# Mutating a minibinder against the molybdopterin synthase sulfur carrier subunit

The target was the sulfur carrier subunit of molybdopterin synthase from an FCB group bacterium, a small protein that delivers sulfur during molybdenum cofactor synthesis.

Target sequence: MRIIVKCFAGCKDAVGAASVEVDLPAGTTVGEAFAELVDAYPALASYDRSVMLAVNREYADRQSVLADGDELACIPPVSGGAESHPRR

Starting sequence of the 91-residue minibinder: SPRLKKMLKDKKKMMKFIKKLRKEGKIEENLDEIEKLWKEMAEKYGVNNPEVKSEAKEIISFARRGEITADEFVDLAEILLSLIIRVAMAQ

Backbone model:
């Protein structure tokens, strides 16, 4: 399946683009999709625990399953506020 | 649910207002009013969540510093309003 990843602020800097299209296996979750992004764009690793993730402009947890054509938004935390909350 | 319907109406009204500001090129000069409206909606539904407050401030800061486009601001505003509704419904 193909999704559109929208990157904001520091995430945009880490990816080098405001949006990218990503091919993923059917049944991939939000958390798995973000892990694939970190593999492709290592600078995103600094946001892994703190990034806010939304699907189609709605707040999504990491266990949510993505569908073909979904928009995944990656929204970093406040700059310099590295409040680490482990997220699996 | 009557409460959810009311919140969705409020979200729709705010999004219409913000989209009008985008069309007129007036988001940046109205950021204080937009932030005030977000605070009022959160208070109306008893949302005093630190994550909501932090996200609202962050979105406004990105816009003031020119770090996001008007289209990106509209997307983030919709996400914030959906977060307010989700938090309100979980109470």
């Amino acid at each position: 399946m193909r999704i559109i990843v929208k990157c904001f602020a520091g995430c945009k800097d880490a990816v080098g683009a405001a949006s990218v299209e990503v091919d993923l296996p059917a049944g991939t979750t939000v958390g798995e999709a973000f892990a694939e992004l970190v593999d492709a764009y290592p600078a995103l690793a600094s946001y892994d625990r703190s990034v806010m993730l939304a699907v189609n402009r709605e707040y999504a947890d990491r266990q949510s399953v993505l569908a073909d054509g979904d928009e995944l938004a990656c929204i970093p935390p406040v700059s310099g506020g590295a409040e680490s909350h482990p997220r699996r | 649910s009557p409460r959810l319907k009311k919140m969705l109406k409020d979200k729709k009204k705010m999004m219409k207002f913000i989209k009008k500001l985008r069309k007129e090129g007036k988001i940046e000069e109205n950021l204080d009013e937009i932030e005030k409206l977000w605070k009022e909606m959160a208070e109306k539904y008893g949302v005093n969540n630190p994550e909501v407050k932090s996200e609202a401030k962050e979105i406004i800061s990105f816009a003031r510093r020119g770090e996001i486009t008007a289209d990106e601001f509209v997307d983030l505003a919709e996400i914030l309003l959906s977060l307010i509704i989700r938090v309100a419904m979980a109470q």

The site on the target was a patch of strands bearing Phe8, Met52, Ala54 and Ile75, bordered by Lys6, Lys12, the Arg57 to Tyr59 loop and the stretch from Pro76 to Gly81. The binder faced it with helices 3 and 4. All structures and outcomes here were computed, not measured.

## 1. Ser1 to Pro and Ser61 to Ile

Binding was evaluated for Ser1 to Pro and Ser61 to Ile, which together were predicted to help. Position 1 made no lasting contact either way. On helix 3, Ile61 lay against target Val78, which serine had not engaged, so this hydrophobic pairing was the likelier cause. Binder Ile79 also reached target Met52, and binder Ser82 hydrogen-bonded to the target's Tyr59 backbone. Both mutations were kept.

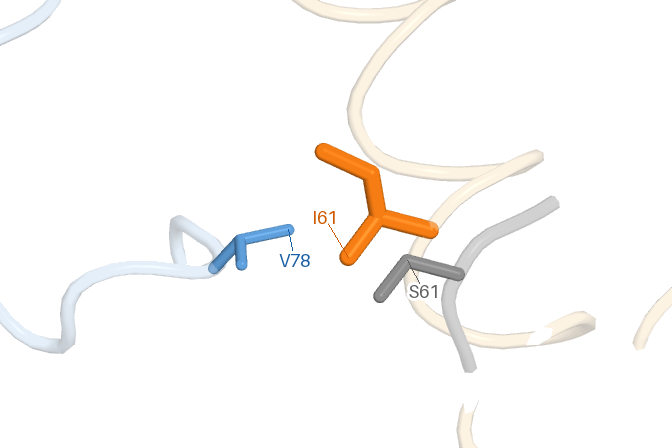
Ser61 to Ile beside target Val78, with the old side chain gray, the new one orange and the target blue. Only one of the repeated predictions is pictured each time, with dashes for its possible hydrogen bonds; the text goes by what most predictions agree on, which may be fewer bonds.

## 2. Glu51 to Asp and Glu72 to Tyr

Per the model, Glu51 to Asp with Glu72 to Tyr probably lowered affinity sharply. Glu51 on helix 3 had only grazed target Tyr59, whereas Glu72 on helix 4 had rested on target Phe8 and paired with Lys12. Losing that salt bridge was a plausible cause, but the mutant could not be placed reliably, and both mutations were dropped.

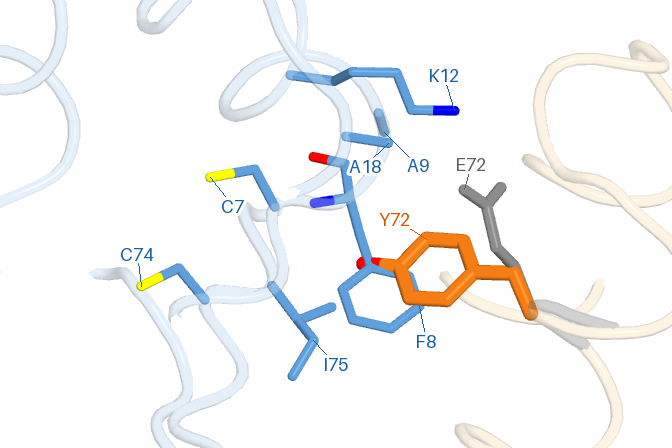
Glu72 to Tyr, laid onto the earlier pose near target Phe8 and Lys12.

## 3. Lys57 to Ala and Ile61 to Ser

With Lys57 to Ala and Ile61 to Ser built into helix 3, the binder was predicted to be a much looser partner. Binder position 57 held no persistent contact in either form. Ser61 only brushed target Val78, and binder Ser82 lost its backbone hydrogen bond. The thinner hydrophobic packing probably contributed, and neither mutation was kept.

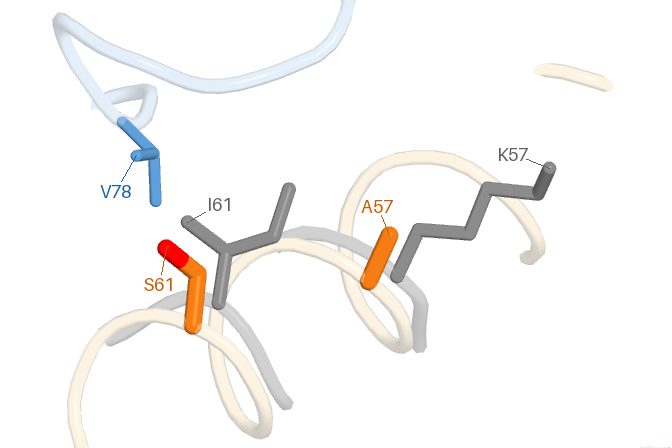
Ile61 to Ser and Lys57 to Ala, with target Val78.

## 4. Glu58 to Asp

Glu58 to Asp made the binder much tighter, by prediction, than the best design so far. This helix 3 residue stayed against target Pro77 and Val78 and added a hydrogen bond to the Val78 backbone. Removing one methylene apparently put the carboxylate at a good distance from the main chain. Asp58 was carried forward.

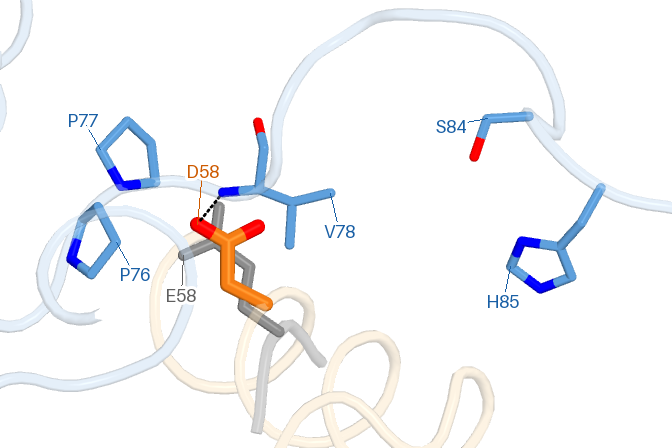
Glu58 to Asp beside target Pro76, Pro77 and Val78.

## 5. Met41 to Phe and Ser82 to Asn

With Met41 to Phe and Ser82 to Asn applied, predicted binding stayed about the same. Position 41, on helix 2, never settled against the target. On helix 4, Asn82 hydrogen-bonded to the backbone of target Arg57 instead of Tyr59 and left target Glu58, while binder Ile79 moved from target Met52 to Ile75. These looked like roughly even trades, and the mutant was set aside.

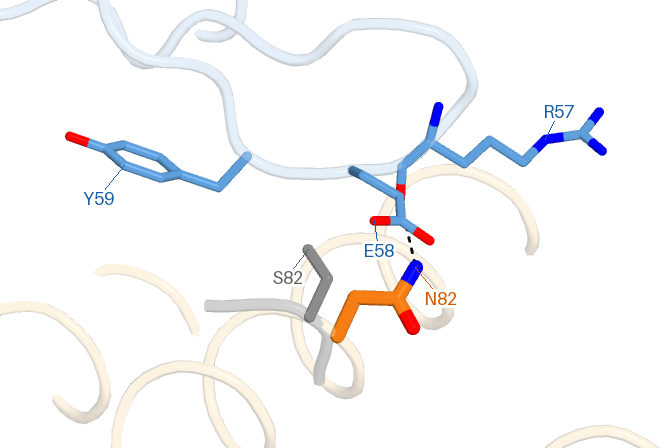
Ser82 to Asn beside target Arg57, Glu58 and Tyr59.

## 6. Asp58 to Met

Upon mutation of Asp58 to Met, the complex was predicted to form far less readily. Methionine touched target Ile75 and Val78 but gave up the hydrogen bond to the Val78 backbone. Binder Ser82 also lost its hydrogen bond, and binder Arg86 its salt bridge to target Asp61. Nonpolar contact seemed a poor substitute, so Asp58 stayed.

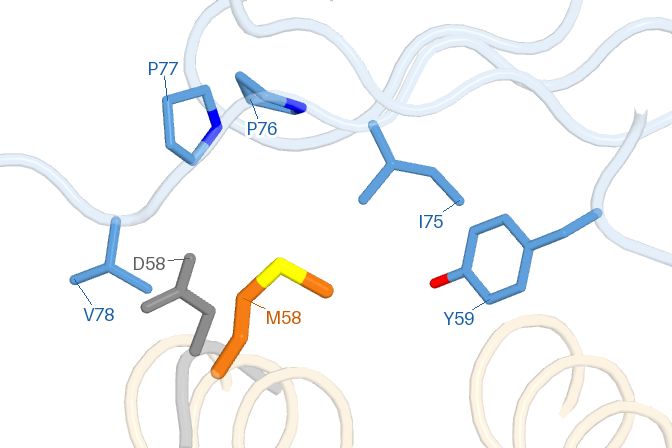
Asp58 to Met near target Ile75, Pro77 and Val78.

## 7. Ile61 to Ser

Binding was evaluated for Ile61 to Ser alone, which was predicted to hurt. The small, polar serine scarcely reached target Val78. With no second mutation involved, this supported the idea that isoleucine helped by covering that valine. Ile61 was retained.

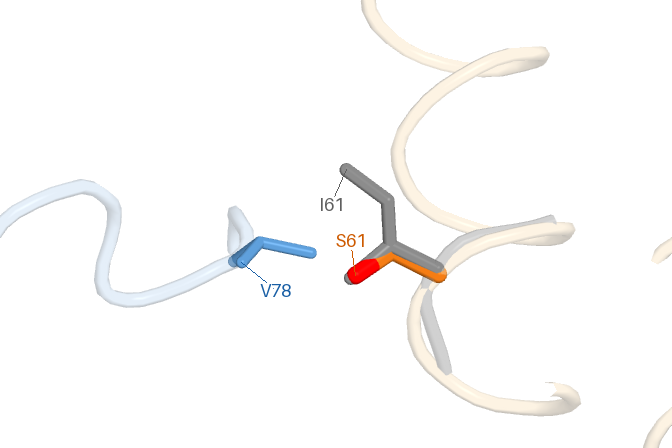
Ile61 to Ser opposite target Val78.

## 8. Leu83 to Ile

According to the model, Leu83 to Ile probably cost a great deal of affinity. On helix 4, isoleucine kept leucine's contact with target Tyr59 and added Met52, so the contacts did not explain the loss. Branching close to the backbone may have suited the helix less well. Leu83 stayed.

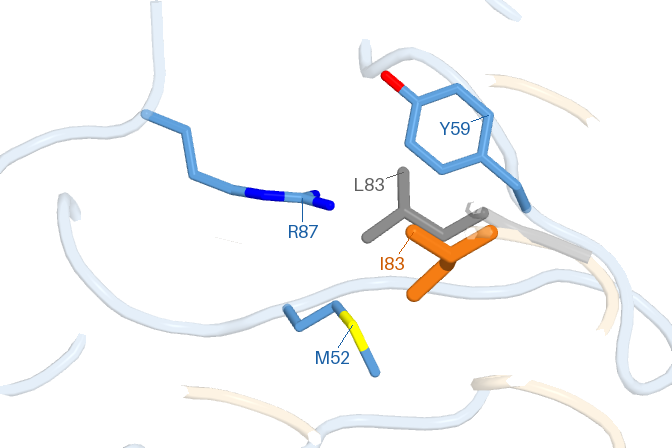
Leu83 to Ile near target Met52 and Tyr59.

## 9. Glu72 to Ser and Asp75 to Leu

Engineering in Glu72 to Ser and Asp75 to Leu gave the target a far looser predicted partner, with no dependable placement. The pair stripped helix 4 of Glu72's salt bridge to target Lys12 and Asp75's bridges to target Lys6 and Arg57. Lost charge complementarity was the likely reason, though the two effects could not be separated. Both acids were retained.

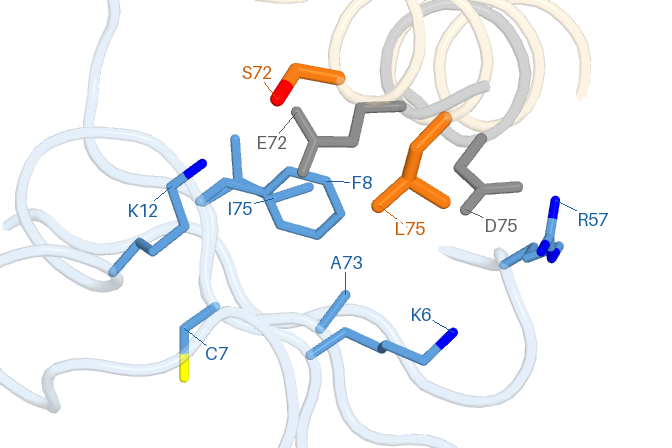
Asp75 to Leu and Glu72 to Ser, with target Lys6, Phe8, Lys12 and Arg57.

## 10. Glu51 to Leu and Ser82 to Asn

Glu51 to Leu with Ser82 to Asn tightened modelled binding relative to the best design so far. Leu51 settled on target Met52, and Asn82 hydrogen-bonded to the target's Arg57 backbone while staying against target Glu58. Binder Glu55 moved from Met52 to hydrogen-bond with target Tyr59, binder Phe62 took over target Pro77 from Asp58, and binder Ile79 left Met52.

Asn82 had brought no gain alongside Phe41, which hinted that the nonpolar leucine mattered, but neither mutation was tested alone. Both were carried forward.

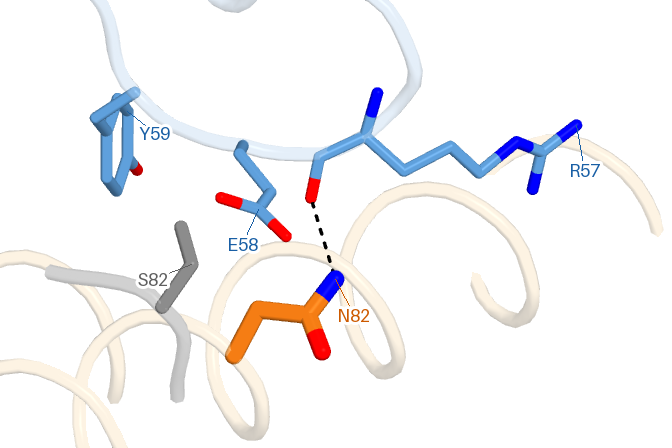
Ser82 to Asn along the target loop of Arg57, Glu58 and Tyr59.

## 11. Phe62 to Lys

With Phe62 to Lys applied, computed binding was greatly reduced. From helix 3, the ring had covered target Ala9, Pro76, Pro77 and Val78. Lysine kept Ala9 and hydrogen-bonded to the Pro76 backbone, while binder Ile79 lost target Ile75. The new bond apparently could not replace broad nonpolar packing, and Phe62 stayed.

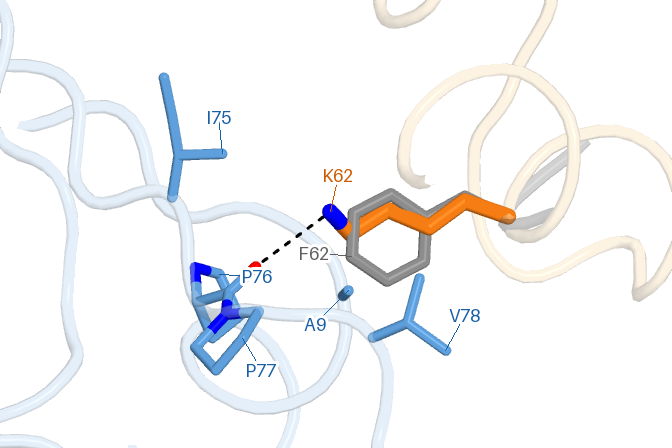
Phe62 to Lys among target Ala9, Pro76, Pro77 and Val78.

## 12. Arg65 to Trp and Leu76 to Glu

After Arg65 to Trp and Leu76 to Glu, the complex was expected to form much less readily, and its arrangement was uncertain. Arg65 on helix 3 had hydrogen-bonded to the target's Ser79 backbone, and Leu76 on helix 4 had sat on target Phe8 and Ile75. Burying a charge there was probably costly, though the bulky tryptophan could also have contributed. Neither was kept.

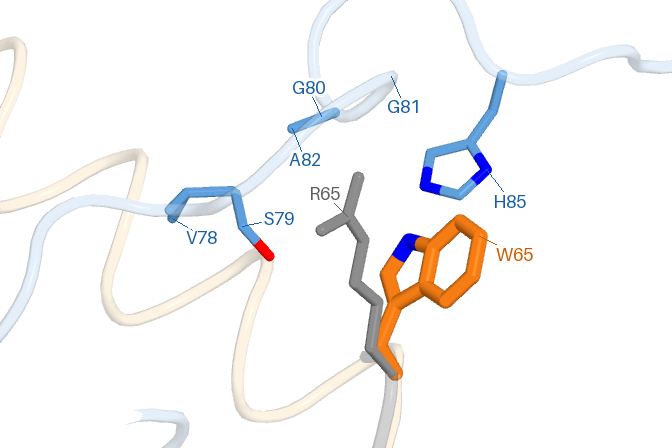
Arg65 to Trp, laid onto the earlier pose near target Val78, Ser79 and Gly80.

## 13. Leu76 to Asp

Leu76 to Asp was evaluated alone and was predicted to hurt binding badly, leaving no convincing docked arrangement. A carboxylate facing target Phe8 and Ile75 would have to shed water without gaining a polar partner, which could also account for the glutamate result. Leu76 was retained.

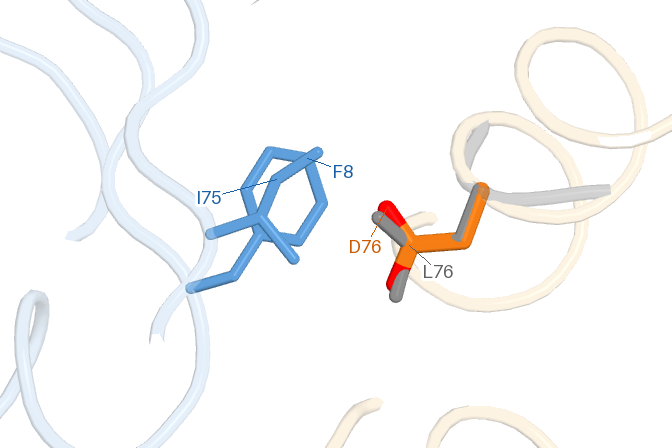
Leu76 to Asp, laid onto the earlier pose beside target Phe8 and Ile75.

## 14. Phe62 to Val

Per the model, Phe62 to Val probably lowered affinity steeply. Valine reached only target Val78, giving up Ala9 and both prolines. Taken with the lysine mutant, this suggested that the position needed breadth as well as hydrophobicity. Phe62 remained.

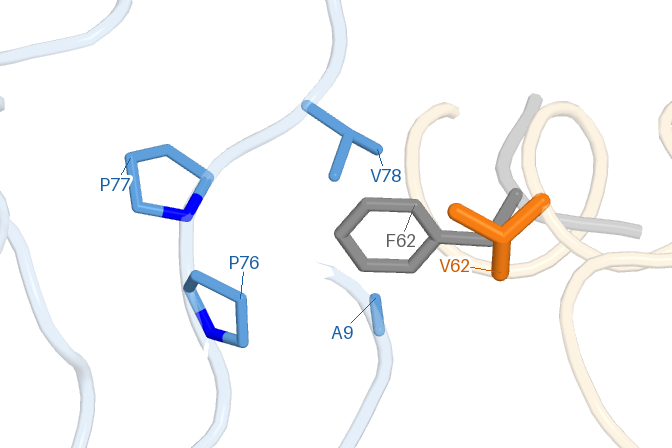
Phe62 to Val facing target Ala9, Pro76, Pro77 and Val78.

## 15. Ile61 to Lys and Ile68 to Phe

Introducing Ile61 to Lys and Ile68 to Phe made the binder a much looser partner in the model. Lys61 still touched target Val78. In the binder's loop, Ile68 had skimmed target Ala9 and Lys12, whereas Phe68 leaned on Phe8. Binder Phe62 lost target Pro76, and binder Asp75 lost Phe8. Either the charge or the larger ring may have unsettled the packing, and both were dropped.

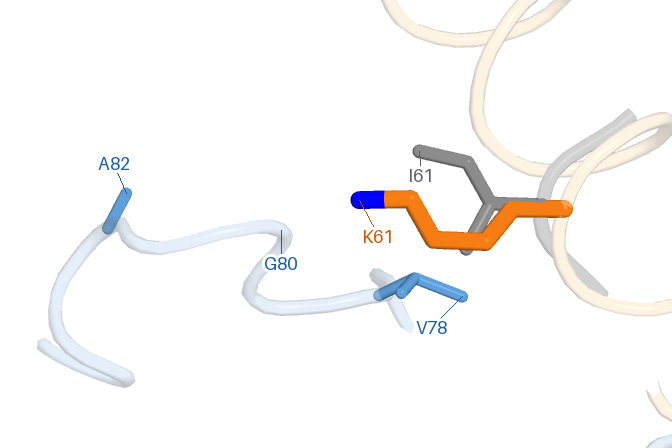
Ile61 to Lys near target Val78, Gly80 and Ala82.

## 16. Leu76 to Phe and Glu78 to Asn

Leu76 to Phe with Glu78 to Asn left predicted binding far looser than in the best design so far. Phe76 still met target Phe8 and Ile75, but Asn78, also on helix 4, touched target Arg57 without the former salt bridge. Binder Phe62 also lost target Pro77. The missing charge, the added bulk or both could have been responsible, and neither mutation was kept.

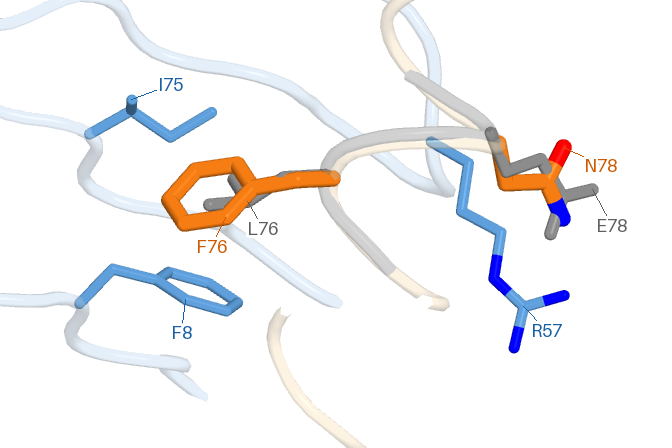
Leu76 to Phe and Glu78 to Asn, with target Phe8, Arg57 and Ile75.

## 17. Asp58 to Trp

Upon mutation of Asp58 to Trp, the modelled complex formed far less readily. Like methionine, tryptophan lay on target Ile75 and Val78 without the backbone hydrogen bond. Its bulk also seemed to displace its binder neighbours, since Ile61 lost target Val78 and Phe62 lost both prolines. Asp58 was retained.

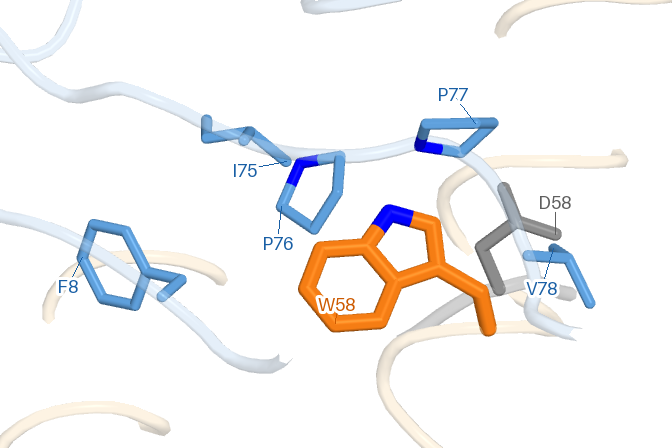
Asp58 to Trp beside target Ile75, Pro76, Pro77 and Val78.

## The final design and what the target wants

The best design overall was mutant 10, predicted to bind far better than the start and with a confidently modelled interface. It carried Ser1 to Pro, Glu51 to Leu, Glu58 to Asp, Ser61 to Ile and Ser82 to Asn.

Final sequence: PPRLKKMLKDKKKMMKFIKKLRKEGKIEENLDEIEKLWKEMAEKYGVNNPLVKSEAKDIIIFARRGEITADEFVDLAEILLNLIIRVAMAQ

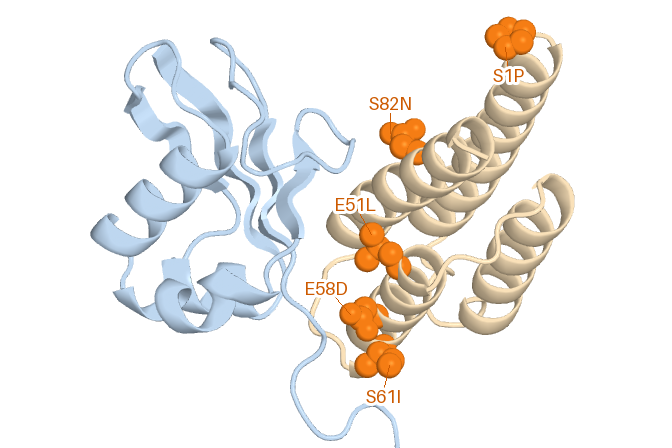
The final complex, with the target pale blue, the binder pale orange and side chains that differ from the start as orange spheres.

On binder helix 3, the predictions favored a close fit around target Pro76 to Val78: a short hydrogen-bond acceptor, Asp58, for the backbone, a hydrophobic Ile61 for the valine, and a broad aromatic Phe62 for the prolines. Binder Leu51 on target Met52 and binder Asn82 on the Arg57 backbone were favored as a pair.

On helix 4, they favored leucine at 76 against target Phe8 and Ile75, and leucine at 83 against target Tyr59. They also favored keeping the acids Glu72, Asp75 and Glu78 opposite the target's Lys12, Lys6 and Arg57, although each was changed only in a double mutant.

The changes to avoid, by these predictions, were an acid at binder position 76, large hydrophobic residues at 58, serine at 61, a small or charged residue at 62, and even the conservative isoleucine at 83.